# Mutating a minibinder against a Bacteroidota DUF4843 protein

The target is a DUF4843 domain-containing protein from unclassified Bacteroidota.

Target sequence: MYFKIKHLIVILNMNYYRKILLVVAGVFLLGFASCQEDDSDVFNEDNLPQPYAFTYKASINGTAWVATQNVSLLVKNSSSSPSKEMRILANSSDGKQLSIKLADASTGIAGDGIAVKTYNLVKGGTSDVSFSYSVNGSNLYTGAYGLVTITKSDAANKKITGTFSCTLFKSAGDTLRVTGGIIADLPYTILEQ

Starting binder: NNSSRSDKLFEILAALMNAANGIINLLKKKGKGNEKTYLAITIIITILIEEIIKILQKLKKKQ

Backbone model:
């Protein structure tokens, strides 16, 4: 963990990456200083951005998982094989993180949405979706098989809706069943590469 | 590989989200903070992540 972070900082230390580090440090310092003052204006709910109205939930081995944080990006890859990827990263309030990557090469980088279709993770074949899952940054599981069905792709408002299910694998005898997955009006941002 | 760069970006974003949850869990274990505190931490880290993405978008457009 620490070695990868140190290596990544060295790679990113070109031109403007120092600005990113200063922004990160500044935000954390402001957050901690505000907690000490017990000033209601800083932590007043009226002064904070309102939560997005979205649904992102599932059952994992019969236990409810509900996302309370979401970072979703439509990544446009303009390389020699142009494509789009929908990257969905979400946490529950108890640190259970689910990550989904949908690969869509049907229109290159054209348009601001992904295709409405079923994306499949198949054993021993060509897959256009992947899953990963962790608890508090450890105990990593990867998708063995599963699917995501996108039923609505609203490129104008940058929202997606669909369903999903998968089986997550860590080791022999250590699997998790993800069932009843629901994504409704999940917002995303476009990142061009 | 553009795909490899995206994977590394998401490793960083995942770590930031997990760090925020780690802080919240530590506060809960010590009996400190309330639901407003935990919500504020979550919103602050979300804003930080959004600013990181905006910076990366601006750097791409400059090149």
């Amino acid at each position: 963990m620490y070695f990868k972070i140190k290596h990544l900082i060295v790679i990113l230390n070109m031109n403007y990456y120092r600005k990113i580090l200063l922004v990160v440090a500044g935000v954390f310092l402001l957050g901690f200083a505000s907690c000490q003052e017990d000033d209601s204006d800083v932590f007043n709910e009226d002064n904070l951005p309102q939560p997005y109205a979205f649904t992102y939930k599932a059952s994992i081995n019969g236990t409810a998982w509900v996302a309370t944080q979401n970072v979703s990006l439509l990544v446009k890859n303009s390389s020699s094989s142009p494509s789009k990827e929908m990257r969905i990263l979400a946490n529950s309030s108890d640190g259970k993180q689910l990550s989904i990557k949908l690969a869509d090469a049907s229109t290159g980088i054209a348009g601001d949405g992904i295709a409405v279709k079923t994306y499949n993770l198949v054993k021993g074949g060509t897959s256009d979706v992947s899953f990963s899952y962790s608890v508090n940054g450890s105990n990593l599981y990867t998708g063995a098989y599963g699917l995501v069905t996108i039923t609505k792709s609203d490129a104008a408002n940058k929202k997606i809706t669909g369903t999903f299910s998968c089986t997550l694998f860590k080791s022999a005898g250590d699997t998790l069943r993800v069932t009843g997955g629901i994504i409704a009006d999940l917002p995303y941002t476009i990142l061009e590469q | 590989n553009n795909s490899s760069r995206s994977d590394k970006l998401f490793e960083i974003l995942a770590a930031l989200m997990n760090a925020a949850n780690g802080i919240i869990n530590l506060l809960k274990k010590k009996g400190k903070g309330n639901e407003k505190t935990y919500l504020a931490i979550t919103i602050i880290i979300t804003i930080l992540i959004e600013e990181i993405i905006k910076i990366l978008q601006k750097l791409k457009k400059k090149q």

Every structure and effect described here is a computer prediction, not a measurement.

## S6L+K32L+L56Y

In the starting binder, our first template, S6 hydrogen-bonds to target R87, L56 grazes target L191, and the loop residue K32 has no steady partner. Predicted binding is stronger, and this mutant becomes the template.

L6 packs against target V75, R87 and Q193, while Y56 rests on target L191 and hydrogen-bonds to Q193. Both larger side chains probably cover this sheet surface better, though their effects cannot be separated.

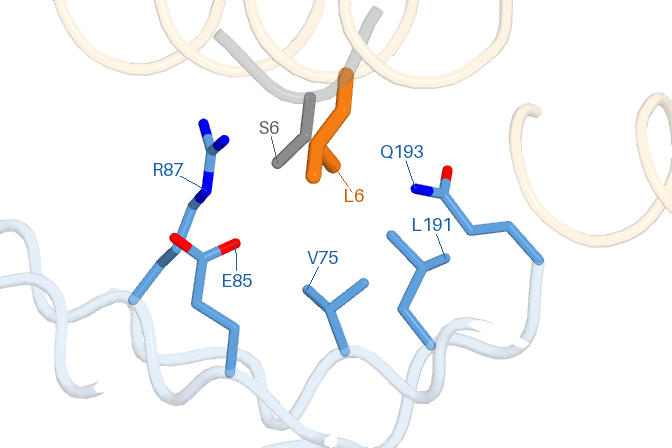
S6L, with the old side chain gray, the new one orange, and target residues including V75, R87 and Q193 blue. In every panel, a dashed line is a polar contact in that particular model; the text goes by what most predictions agree on, which may be fewer bonds.

## R5D+F10T+N21T+T42I

Binder F10 touches target L73, R87 and L89, N21 meets target S92 and G95, and T42 lies on target Q69. R5 has no lasting contact. The calculation favors this mutant, and all four mutations carry forward.

T10 hydrogen-bonds to target R87 and T21 to target Q69, where I42 still packs. Small hydroxyl-bearing side chains may suit these polar partners.

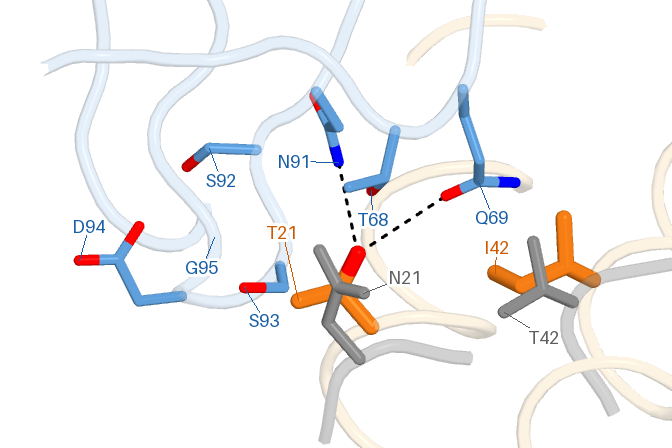
N21T+T42I beside target Q69, S92, D94 and G95.

## L6I+I23V+N34P

Binder L6 sits on target V75 and R87, I23 touches target F28, and N34 brushes target C35 and D38. Predicted affinity falls, so the template stays.

I6 keeps those partners, but V23 and P34 make no steady contact, and T21 loses its bond to target Q69. These losses may outweigh the contacts gained as the binder shifts.

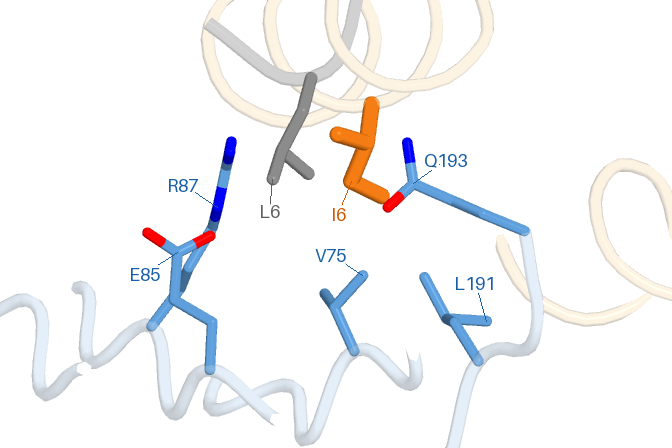
L6I near target V75, R87 and Q193.

## L13M+Y56E+K60N

Binder Y56 engages target L191 and Q193. L13 only skims target V71, L73 and L89, as K60 does target E192 and Q193. This mutant is predicted to bind far worse and is dropped.

M13 packs more closely and N60 bonds to the backbone of target E192, but E56 loses the bond to target Q193. Replacing an aromatic ring with a charge against a target leucine is the likeliest cost.

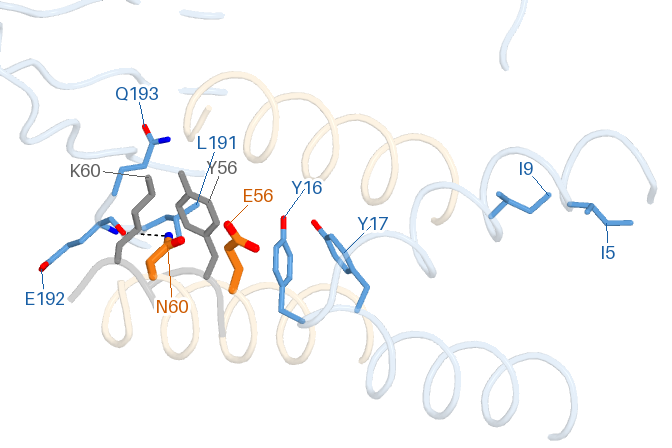
Y56E+K60N with target L191, E192 and Q193.

## D7Y+I42L+I49Q+I53L

Binder D7 forms a salt bridge with target R87, while I42, I49 and I53 rest on target Q69, V71 and L73, respectively. Predicted binding is much weaker, and the template stands.

The three replacements for isoleucine keep those partners, but the salt bridge and T10's bond to target R87 both vanish. That double loss may matter, as may placing polar Q49 against hydrophobic target V71.

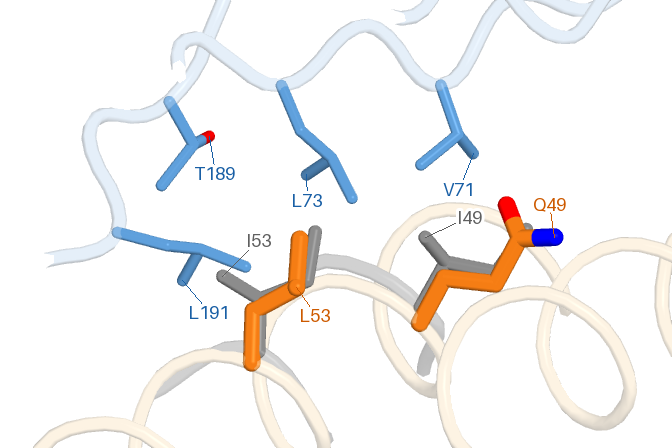
I49Q+I53L facing target V71, L73 and T189.

## K8Q

Binder K8, in the first helix, has no regular contact with the target. Predicted affinity is essentially unchanged, and lysine is retained.

Q8 only grazes target L12, suggesting that neither side chain contributes much here.

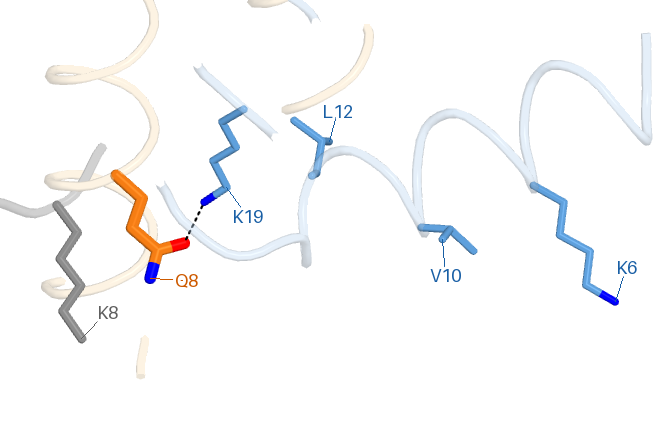
K8Q near target K6, V10, L12 and K19.

## L6Q+K8Y+A14S

Binder L6 lies against target V75 and R87, K8 is free, and A14 lightly touches target L89 and Q97. The calculation strongly disfavors the mutant, which is discarded.

S14 gains a hydrogen bond to target Q97 and Y8 finds no partner, while T21 loses target Q69 and D94. Q6 still reaches target V75, but its amide is probably a poorer match there than leucine.

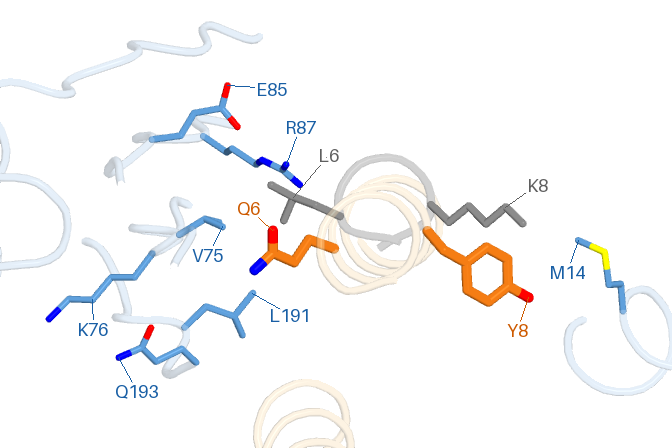
L6Q+K8Y with target V75, R87 and Q193.

## S4E+D7S+I42M

Binder S4 makes no steady contact, D7 pairs with target R87, and I42 leans on target Q69. Predicted binding holds about level, leaving the template as it is.

M42 packs on the same glutamine, and S7 hardly reaches the arginine. The salt bridge thus looks dispensable, unless the other mutations compensate.

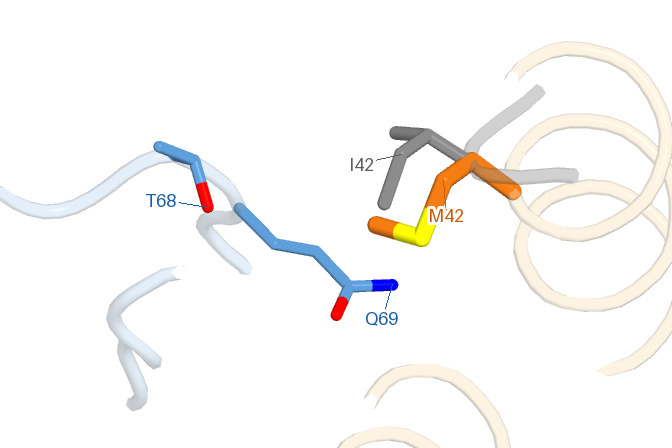
I42M beside target T68 and Q69.

## L6R+I12S+T21K

Binder L6 covers target V75 and R87, I12 brushes target Y17, and T21 bonds to target Q69 while touching D94 and G95. Predicted affinity falls sharply, and nothing is kept.

The binder cannot be placed reliably, so its new contacts are unknown. R6 might repel target R87, and lysine may be too long for threonine's niche.

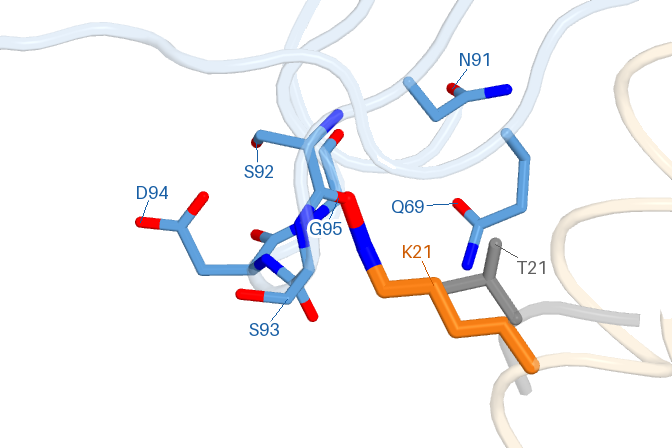
T21K with target Q69, D94 and G95.

## D7S+L39V+L48I

Binder D7 bridges to target R87, L39 has no steady partner, and L48 meets the target's helical I20 and V24. The mutant is predicted to bind worse and is set aside.

I48 loses that helix contact, V39 stays free, and both S7 and T10 lack bonds to target R87. Since D7S was tolerated earlier, lost packing at position 48 is a plausible cause.

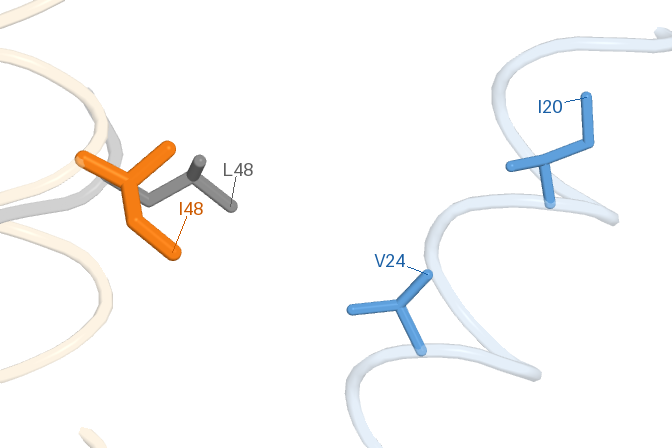
L48I next to target I20 and V24.

## T46H

Binder T46, in the second helix, makes no consistent contact with the target. Predicted affinity rises, making this the new template.

H46 hydrogen-bonds to target Q69, apparently spanning a gap that threonine cannot. As the binder shifts, M17's backbone also bonds to that glutamine and L13 settles onto target V71. Here the gain belongs to a single mutation.

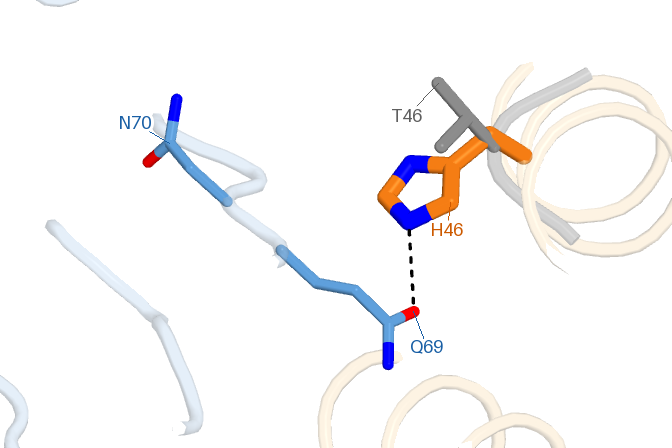
T46H beside target Q69 and N70.

## N2S+A20I+A40D

Binder N2, A20 and A40 make glancing contact with target Q193, Q69 and L48, respectively. The calculation disfavors the combination, so the template remains.

Binder I20 now packs against target Q69 and D40 against target L30, while L13 and I43 lose hydrophobic contacts. A carboxylate beside leucine is probably unfavorable, and the bulkier isoleucine may nudge the binder aside.

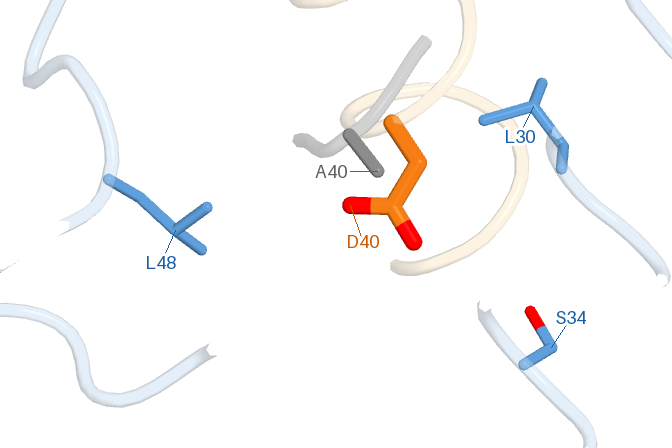
A40D among target L30, S34 and L48.

## N2E+L9K+L48D

Binder N2 skims target Q193, L9 grazes target L73 and L191, and L48 rests on target V23. Predicted binding is far weaker, and the mutant is dropped.

No dependable arrangement emerges, so contacts cannot explain the result. Putting two charges where leucines faced hydrophobic surfaces is a reasonable suspect.

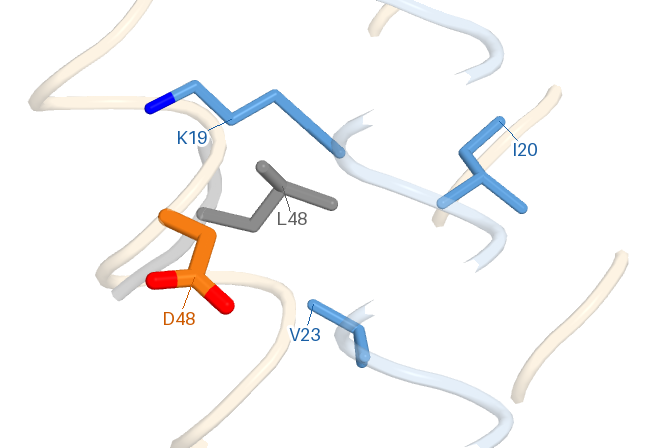
L48D laid onto the template's pose, near target K19, I20 and V23.

## M17E+A20N+L39E+K60R

Binder M17 nestles among target Q69, N70, V71, L89 and A90, and L39 touches target P51. A20 and K60 just reach target Q69 and Q193, respectively. This mutant is predicted to bind much worse and is not kept.

E17 and N20 add hydrogen bonds, but E17 loses target L89 and A90, and E39 loosens from target P51. The new bonds probably cannot repay the lost packing and the cost of burying a charge.

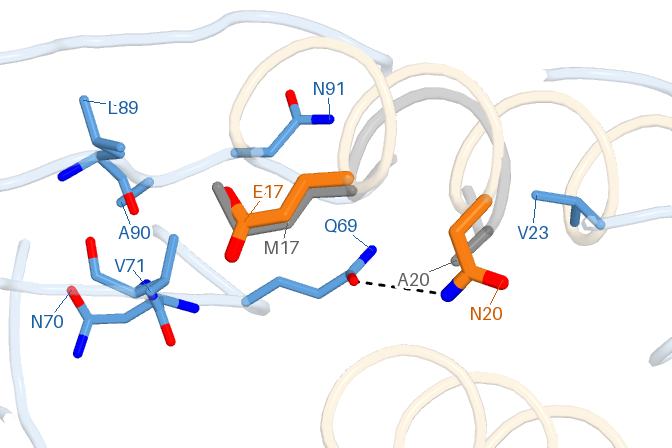
M17E+A20N with target Q69, N70, V71 and L89.

## A14S+M17L+I49L+L59K

Binder A14 bonds through its backbone to target Q97, M17 fills the patch around target V71 and L89, I49 also touches target V71, and L59 meets target L8. Predicted affinity stays about the same, as does the template.

S14 adds a side-chain bond to target Q97, and K59 loses contact. L17 and L49 both stay on target V71, suggesting that hydrophobic character matters more here than exact shape.

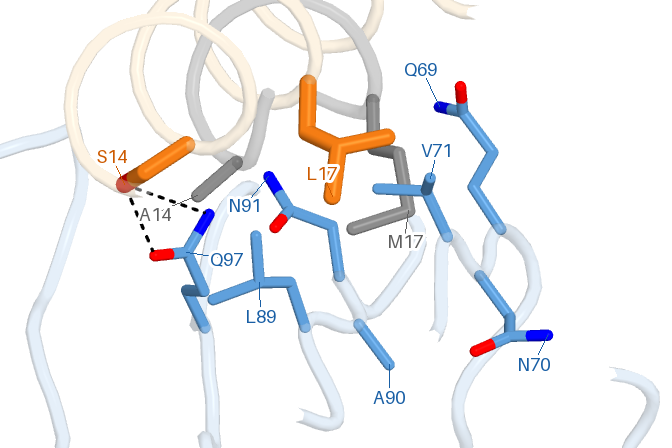
A14S+M17L near target V71, L89 and Q97.

## The resulting design

The best design carries R5D+S6L+F10T+N21T+K32L+T42I+T46H+L56Y. It is predicted to bind far better than the starting binder, with a confidently modelled interface.

Final binder: NNSSDLDKLTEILAALMNAATGIINLLKKKGLGNEKTYLAIIIIIHILIEEIIKIYQKLKKKQ

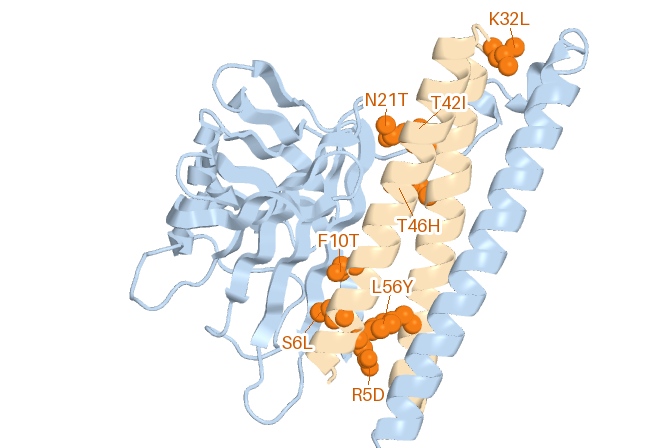
The final complex, with the target pale blue, the binder pale orange and the mutated side chains as orange spheres.

## What this target wants

The predictions favor two helices that lay hydrophobic side chains across the target's sheet: leucine at binder position 6 on target V75, methionine or leucine at 17 and isoleucine or leucine at 49 around target V71, and tyrosine at 56 between target L191 and Q193. Leucine at binder position 48 adds packing against a target helix.

Around this core, they favor hydrogen bonds from binder T10 to target R87, and from binder T21 and H46 to target Q69. Only H46's benefit is isolated; the other preferences are inferred from combined mutations.

The main thing to avoid is a charged or strongly polar side chain at binder positions 6, 17, 48, 49 or 56. Every mutant that introduces one is predicted to bind far worse, even when it gains hydrogen bonds.